Interviewer: The target is an HTH MarR-type domain-containing protein, with this sequence: MTDRRLAISAWESLFRAQHEILREISGDFGEDELTQAEYDVLLTVVRGDDNSARLRDVTANMLISQPSVSRLVDRMVARDLISKCVDPLDGRGAIVRATERGAAAFRRLATVHGRSIAERMSVLSDDELAQLQQLTAKLRGA

The starting design is a 64-residue minibinder: NDDSEDAVAAKVERLFDEGEEYLDQMSELLHGGLESKEDRRAFARIFRKFARAQRILMRMFMGQ

Computed backbone of the complex, before any changes:
């Protein structure tokens, strides 16, 4: 029989750990290469077909207004991180595509995130990490 | 940097701060036992806000 107080405490511990770890990883953004906002644009774009996305899909994933996204995108075009063209299926819209320079910058920061995650999780041994995977899979219904 | 980049950073920080507040509120309600209908409704509302904040934050870092 499950101890309700312990179960609630375990739930809280899991969610606070997840929240703290995510916040720590968010500090990986370097203003010298990509800002957080620039990374967010590229994240949407590089996951799309042919390293591209519709501008409205980029905007939907951003925390700022459409005029602010438009200004950011135009600055990123000027910095050769992305290119923009008219959406052939919607002449009022635009397609944003990562340049090789933009995609490379995104990959470098994504590598930094991966290293930060590995470092943060290294407080657990390999056996503990395997157990964590097993326990969380059990919680998900595996 | 222009105002849009600063605005994104500020919104991310606020989402993290709000997430901690939502966790605090949910923990208090859960430890209180969720005995009243009002408490169960409050928990559901806060959980939805927390889940939305988490989805936005996870998308920004994990690519959803």
């Amino acid at each position: 029989m499950t101890d309700r107080r312990l179960a609630i405490s375990a739930w809280e511990s899991l969610f606070r750990a997840q929240h703290e770890i995510l916040r720590e990883i968010s500090g990986d953004f370097g203003e010298d290469e990509l800002t957080q906002a620039e990374y967010d644009v590229l994240l949407t774009v590089v996951r799309g077909d042919d390293n591209s996305a519709r501008l409205r899909d980029v905007t939907a994933n951003m925390l700022i207004s459409q005029p602010s996204v438009s200004r950011l995108v135009d600055r990123m075009v000027a910095r050769d991180l992305i290119s923009k063209c008219v959406d052939p299926l919607d002449g009022r819209g635009a397609i944003v595509r990562a340049t090789e320079r933009g995609a490379a910058a995104f990959r470098r920061l994504a590598t930094v995130h991966g290293r930060s995650i590995a470092e943060r999780m290294s407080v657990l041994s390999d056996d503990e990490l395997a157990q964590l995977q097993q326990l969380t899979a059990k919680l998900r219904g595996a | 940097n222009d105002d849009s980049e600063d605005a994104v950073a500020a919104k991310v920080e606020r989402l993290f701060d709000e997430g901690e507040e939502y966790l605090d509120q949910m923990s208090e309600l859960l430890h209180g036992g969720l005995e009243s209908k009002e408490d169960r409704r409050a928990f559901a509302r806060i959980f939805r806000k927390f889940a939305r904040a988490q989805r936005i934050l996870m998308r920004m870092f994990m690519g959803q």

Where do they meet?

Designer: The binder's two helices lie along a target helix bearing Trp11, Phe15, His19, Leu22 and Arg23. The site extends past Gln36 and Asp40 to a loop with Leu63 and Ile64, and on to Arg75. All the structures and outcomes here are model predictions, untested by experiment.

Interviewer: The first step edits the binder's first helix. Is Val8→Thr/Leu15→Met a gain or a loss for binding?

Designer: A predicted loss. Val8 rests against the target's Ala37 and Ile64, and Leu15 against its Leu63. The variant has no reliable placement, so its contacts are unknown. Threonine's hydroxyl may suit that nonpolar patch poorly, but either edit could be responsible.

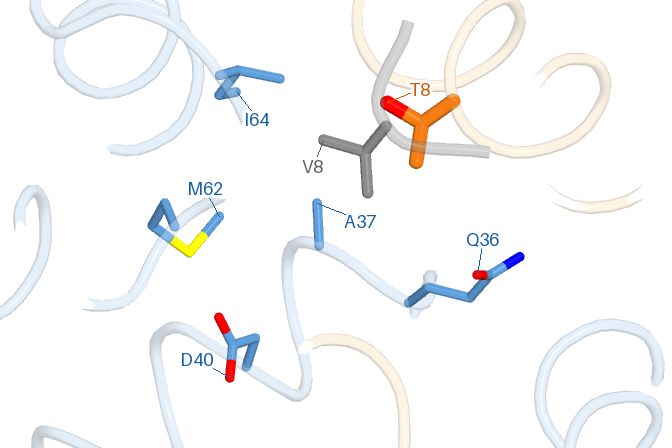
Val8→Thr near target Ala37 and Ile64, with the old side chain gray, the new one orange and target residues blue. The close-ups each come from a single predicted structure, whose polar contacts are dashed; the discussion ignores those that don't recur across predictions.

Interviewer: Does the Phe16→Tyr/Ser27→His variant hold on more tightly?

Designer: No, its predicted grip loosens. Phe16 lies against the target's Leu22, Arg23 and Ser26, while Ser27 hydrogen-bonds to its Glu12. Both replacements are larger and might crowd that helix, though the modelled complex is too uncertain to tell.

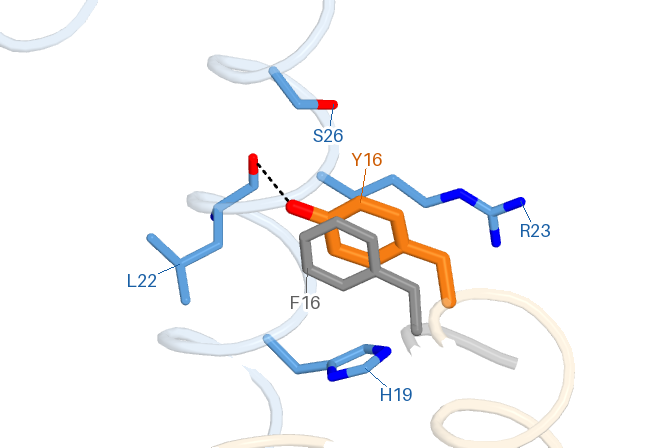
Phe16→Tyr with target His19, Leu22, Arg23 and Ser26.

Interviewer: Does Ser4→Asp/Met60→Arg weaken or strengthen the grip?

Designer: It is predicted to strengthen it, and this becomes the current lead. Ser4 simply touches target Ser68, whereas Asp4 hydrogen-bonds to it and forms salt bridges with Arg71 and Arg75. On the second helix, Met60 leans on the target's Gln36, Asp40 and Leu63. Arg60 pairs with that Asp40, hydrogen-bonds to Gln36 and Tyr39, and touches Phe29. Both edits supply a complementary charge, so either may help.

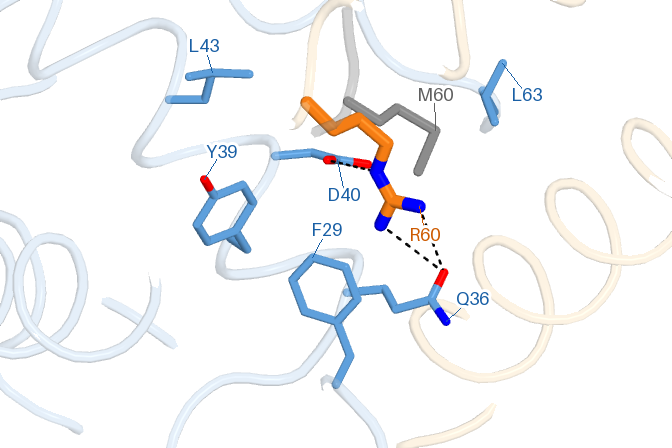
Met60→Arg among target Phe29, Gln36, Tyr39 and Asp40.

Interviewer: Does Phe16→Ile/Met58→Leu bring stronger binding than the current lead?

Designer: Yes, stronger binding is predicted, and both edits stay. Ile16 keeps a backbone hydrogen bond to target His19 and contact with Arg23, but covers less than the ring does. Leu58 only grazes target Leu22, where methionine makes fuller contact. Elsewhere, the binder's Glu20 and His31 gain hydrogen bonds, so the helices may settle differently. The edited residues' own contacts don't explain the gain.

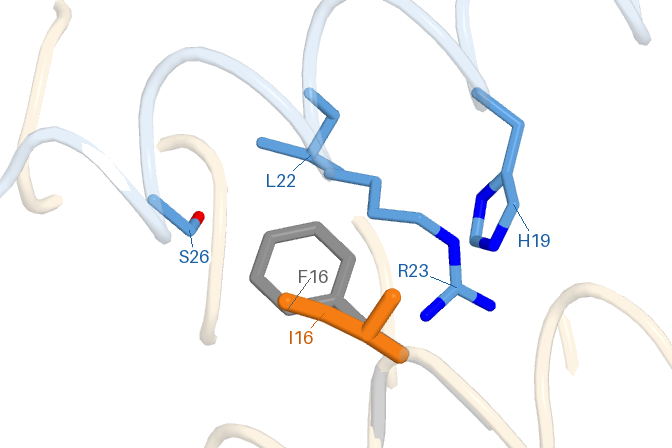
Phe16→Ile beside target His19, Leu22, Arg23 and Ser26.

Interviewer: Does Glu5→Leu/Lys11→Tyr leave affinity intact?

Designer: No, predicted affinity drops sharply, with no dependable docking. Glu5 forms a salt bridge with target Arg75, and Lys11 hydrogen-bonds to the backbone of target Leu63. Removing both charged side chains plausibly costs those polar anchors.

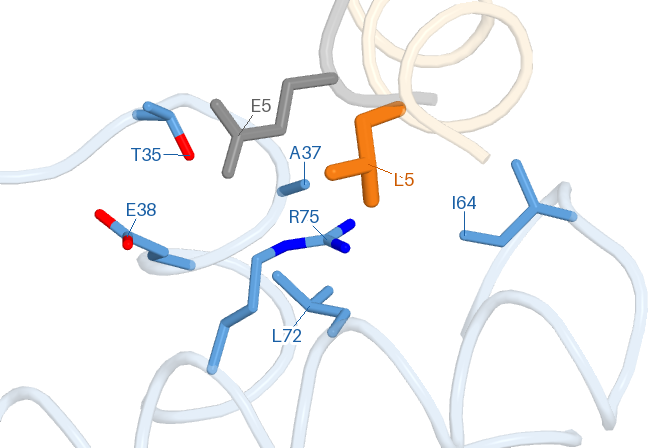
Glu5→Leu near target Thr35, Ala37, Glu38 and Arg75.

Interviewer: Does Phe61→Ile/Met62→Trp reduce binding?

Designer: Yes, greatly, in the prediction, and the binder finds no settled position. Phe61, ending the second helix, nestles among the target's Leu22, Ile25, Phe29 and His113. Met62, in the tail, just brushes its Arg47. Isoleucine may underfill the ring's hydrophobic pocket, though the bulky tryptophan could also interfere.

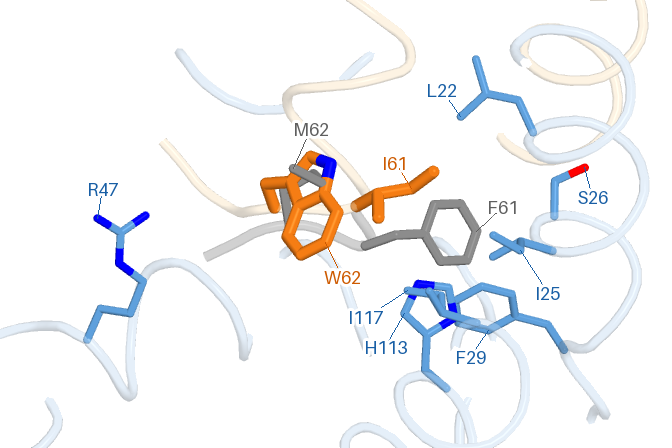
Phe61→Ile/Met62→Trp with target Leu22, Ile25, Phe29, Arg47 and His113.

Interviewer: Is Gln54→Glu/Arg60→Gln a gain or a loss?

Designer: A large predicted loss, without a credible bound arrangement. Gln54, on the second helix, hydrogen-bonds to the target's Gln18 and His19. Glutamate brings a charge there, while glutamine at 60 cannot form the salt bridge to target Asp40. Either could hurt.

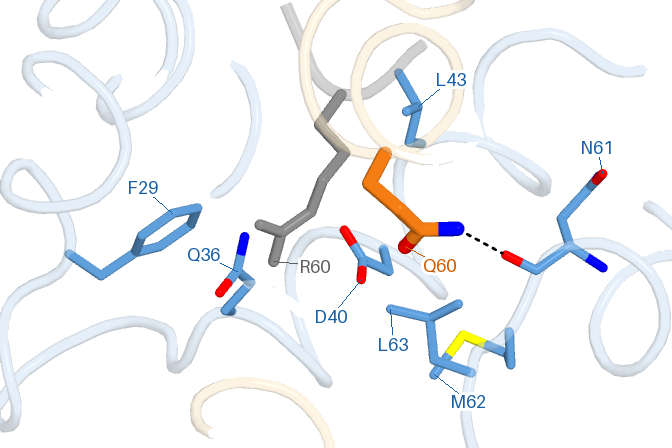
Arg60→Gln near target Phe29, Gln36 and Asp40.

Interviewer: Does Gln54→Asn/Arg60→Met hold on more tightly?

Designer: No, the modelled grip is far looser and the placement unresolved. Asparagine shortens the reach toward target Gln18 and His19, and methionine gives up the pairing with Asp40. The starting design docks with Met60, though, so that edit alone may not explain so large a fall.

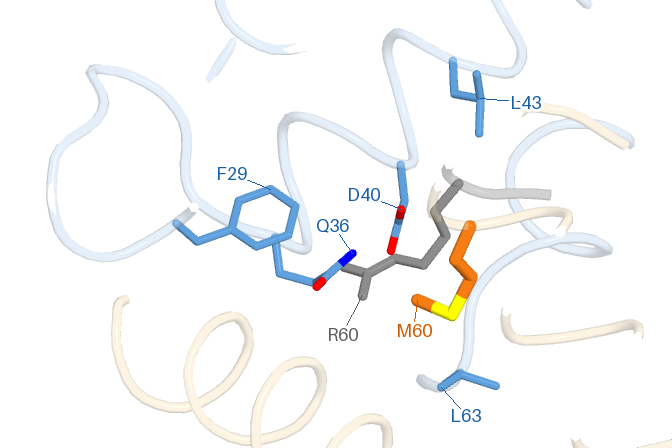
Arg60→Met beside target Gln36, Asp40 and Leu63.

Interviewer: Does Val12→Tyr/Phe47→Met/Gly63→Phe weaken or strengthen the grip?

Designer: It strengthens it in the model, and all three edits join the current lead. Val12 hardly reaches the target, but Tyr12 lies against its Leu63 and hydrogen-bonds to Asp40. In the tail, Phe63 gives the binder a ring against target Ala110 and His113, where glycine has no side chain. Met47 trades contact with target Phe15 for a light touch on Trp11. The new rings seem the likeliest contributors, though neither is tried alone.

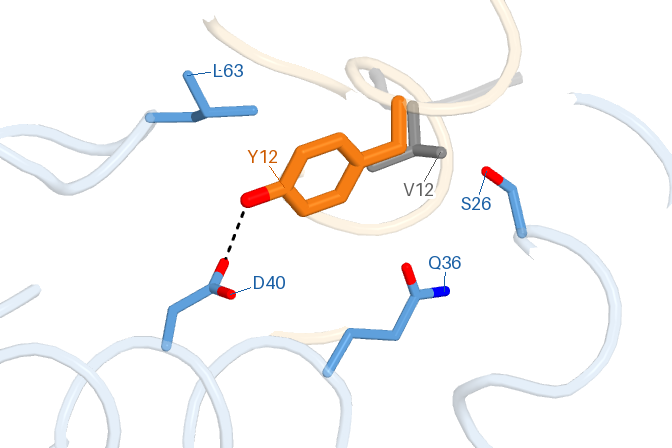
Val12→Tyr with target Gln36, Asp40 and Leu63.

Interviewer: Does Ile16→Gly/Leu57→Lys bind more strongly than the current lead?

Designer: No, predicted binding is much weaker, and no trustworthy complex emerges. Ile16 and Leu57 meet target Leu22 from different helices. Glycine removes a side chain and tends to destabilize helices, while lysine puts charge by a hydrophobic surface. Both could undermine that cluster.

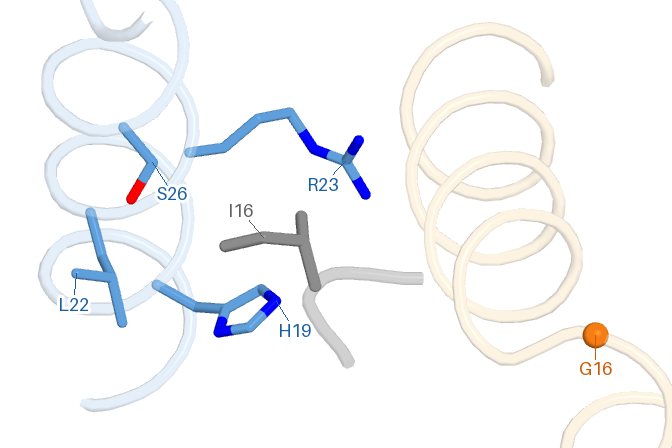
Ile16→Gly, laid onto the earlier design's pose, near target His19, Leu22 and Arg23.

Interviewer: Does Asp24→Asn/Gln54→Thr leave affinity intact?

Designer: Predicted affinity actually rises, so this is now the current lead. Asn24 replaces a salt bridge to target Arg16 with a hydrogen bond. Thr54 gives up the hydrogen bonds to target Gln18 and His19, so these are evidently dispensable. Meanwhile, binder Ser27 gains a bond to target Arg16, and Phe61 reaches target Ile117. A subtly better seating may be the reason.

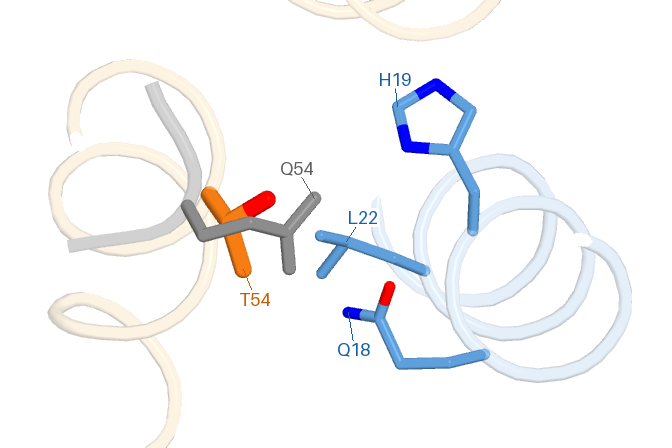
Gln54→Thr beside target Gln18, His19 and Leu22.

Interviewer: Does Leu23→Phe/Phe63→Leu reduce binding?

Designer: Yes, a reduction is predicted. Binder Leu23 sits against target Phe15, Arg16 and His19, and phenylalanine shifts toward Trp11 and Glu12, leaving His19. The binder's new Leu63 keeps target Ala110 but exchanges His113 for Phe106. Binder Glu5 also loses its hydrogen bonds to target Thr35 and Ala37, suggesting a wider disturbance.

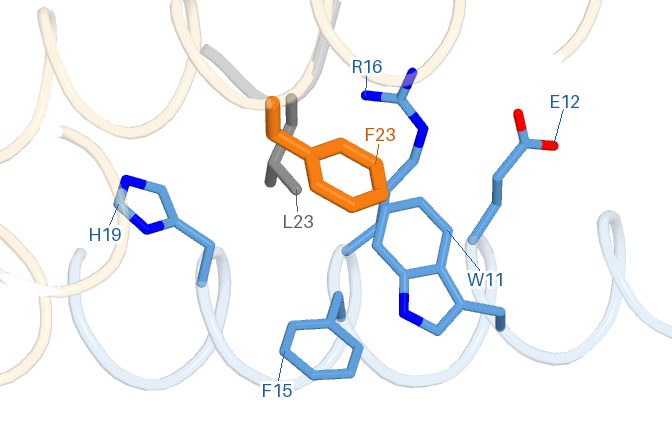
Leu23→Phe with target Trp11, Glu12, Phe15, Arg16 and His19.

Interviewer: Is Val8→Ala/Asp17→Glu a gain or a loss?

Designer: The model points to a loss. Ala8 scarcely reaches target Ala37 and Ile64, which valine covers. Glu17 keeps aspartate's charge but loses its salt bridge to target Arg23, with no lasting contact instead. Side-chain length probably matters at one or both positions.

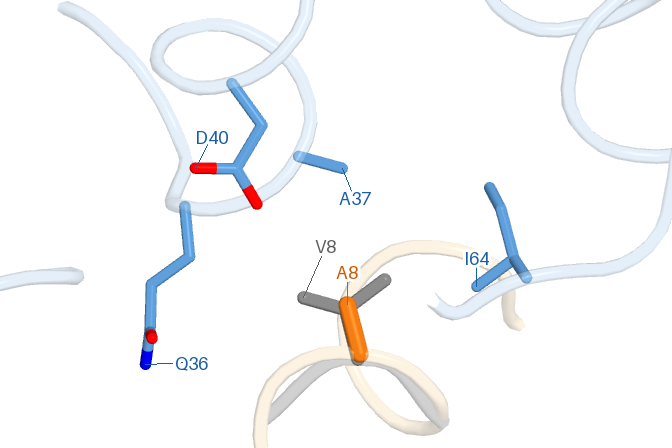
Val8→Ala near target Ala37 and Ile64.

Interviewer: Does Met26→Leu/His31→Glu hold on more tightly?

Designer: No, the predicted grip stays similar, and the current lead stands. Leucine meets target Trp11 as methionine does. Glu31 loses histidine's hydrogen bond to target Glu12, as like charges would suggest, but that contact at the end of the first helix seems to matter little.

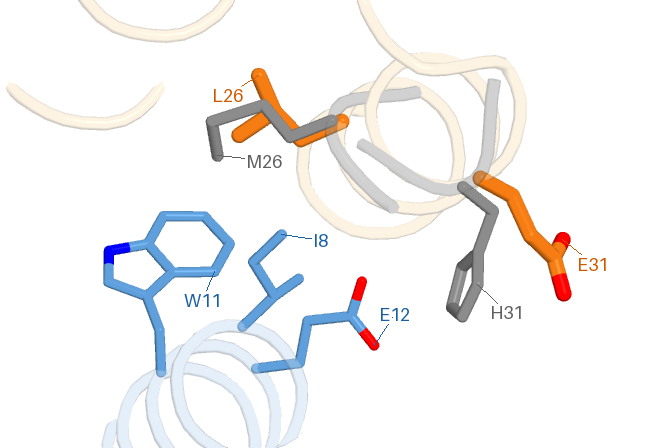
Met26→Leu/His31→Glu with target Ile8, Trp11 and Glu12.

Interviewer: Does Glu5→Tyr/Glu20→Val weaken or strengthen the grip?

Designer: It is expected to weaken it. Glu5 now hydrogen-bonds to target Thr35 and the backbone of Gln36 and Ala37, whereas tyrosine lies against Leu72 and Arg75 instead. Val20 loses the salt bridge to target Arg23 and only skims His19. The new nonpolar contact apparently cannot repay those polar ones.

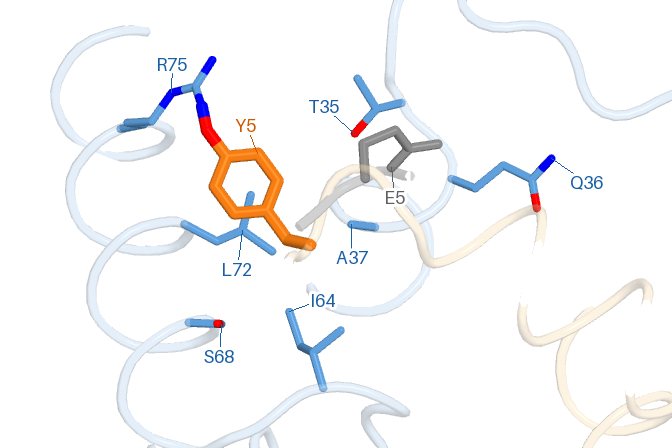
Glu5→Tyr among target Thr35, Gln36, Ala37, Leu72 and Arg75.

Interviewer: Does Ala7→Trp/Arg59→Val bind more strongly than the current lead?

Designer: No, predicted binding weakens. Ala7 lightly touches target Ile64, but tryptophan finds no stable partner despite its size. Arg59 lies along target Asn61, while the shorter valine merely brushes Leu43 and Arg47. Binder Val8 also loses target Ile64, so the fit by that loop may suffer.

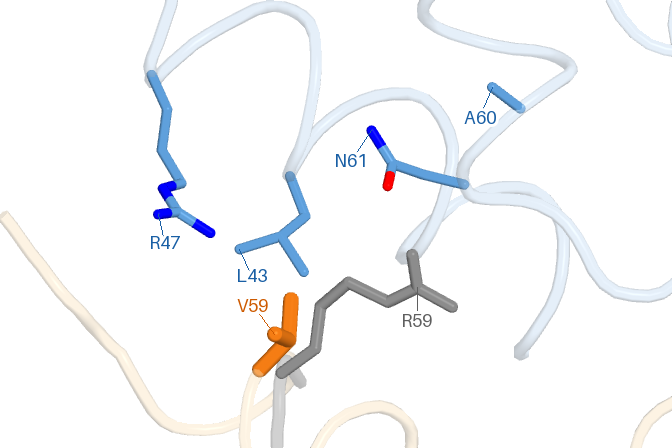
Arg59→Val near target Leu43, Arg47 and Asn61.

Interviewer: Does Lys11→Trp/Leu23→Val/Arg60→Val leave affinity intact?

Designer: No, computed affinity falls steeply, and the binder's position is uncertain. The edits remove lysine's bond to the target's Leu63 backbone, shorten the side chain against its Phe15, and take away the charge facing its Asp40. Their shares of the loss can't be separated.

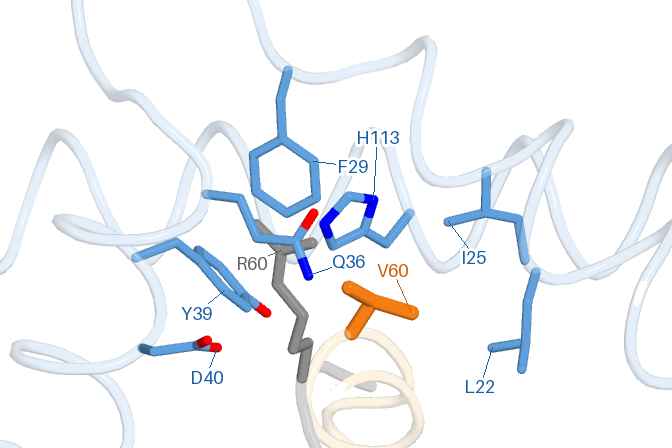
Arg60→Val with target Phe29, Gln36, Tyr39 and Asp40.

Interviewer: Does Leu15→Gln/Glu20→Met reduce binding?

Designer: Yes, according to the prediction. Gln15 actually makes fuller contact with target Leu63 than leucine does, but neighbouring binder Lys11 loses some of its own. Met20 rests on target His19 and forfeits the salt bridge to Arg23. That bridge is also lost with Val20, which hints that the acid matters.

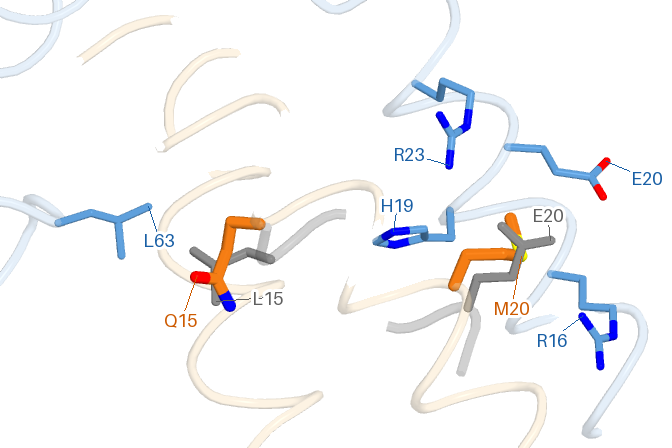
Glu20→Met/Leu15→Gln near target His19, Arg23 and Leu63.

Interviewer: Is Asn24→Asp/Phe50→Tyr a gain or a loss?

Designer: Seemingly neither: the prediction is a wash, and the edits aren't kept. Asp24 restores the salt bridge to target Arg16, while binder Ser27 loses its bond there. Tyr50 keeps phenylalanine's contacts with target Phe15 and His19 and adds hydrogen bonds to Gln18 and His19. Such bonds may gain little, since polar groups must shed water to form them.

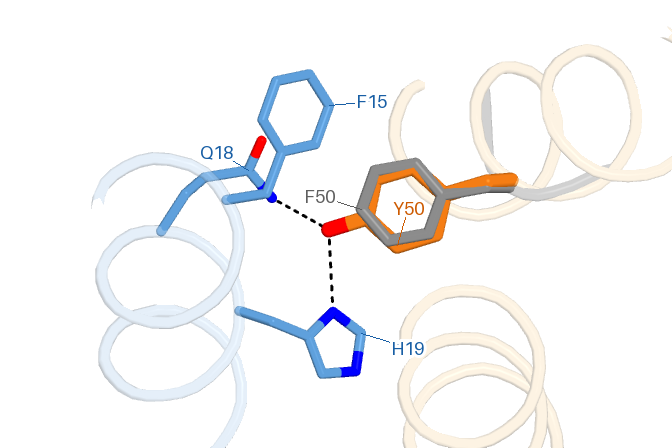
Phe50→Tyr with target Phe15, Gln18 and His19.

Interviewer: Which design is best overall?

Designer: The one carrying Ser4→Asp/Val12→Tyr/Phe16→Ile/Asp24→Asn/Phe47→Met/Gln54→Thr/Met58→Leu/Met60→Arg/Gly63→Phe. It is predicted to bind far better than the start, with a confidently modelled interface.

Its sequence is: NDDDEDAVAAKYERLIDEGEEYLNQMSELLHGGLESKEDRRAFARIMRKFARATRILLRRFMFQ

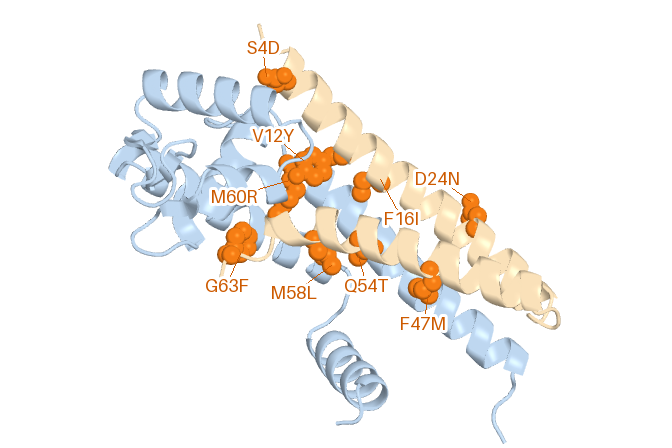
The whole final complex, with the target pale blue, the binder pale orange and side chains that differ from the start as orange spheres.

Interviewer: What does this target want from a binder?

Designer: The predictions favor a hydrophobic centre with well-placed polar anchors, though every step combines edits, so single positions remain inferences. Binder Ile16, Leu57, Leu58 and Phe61 gather around target Leu22. Leu23 and Phe50 cover target Phe15, Val8 fits its Ala37 and Ile64, and Phe63 reaches its Ala110 and His113.

Target Asp40 is best met by Arg60 and Tyr12. The target's arginines favor acids: Asp4 for Arg71 and Arg75, and Asp17 and Glu20 for Arg23. Binder Glu5 and Lys11 supply hydrogen bonds to the target's backbone. There seems to be latitude at binder positions 24, 26, 31 and 50, and a small threonine serves at 54.

The predictions argue against stripping the charge from binder positions 5, 11, 20 or 60, shrinking 8 or 61, and putting glycine or a charge against target Leu22. They favor added bulk where it finds a partner, as at 12 and 63.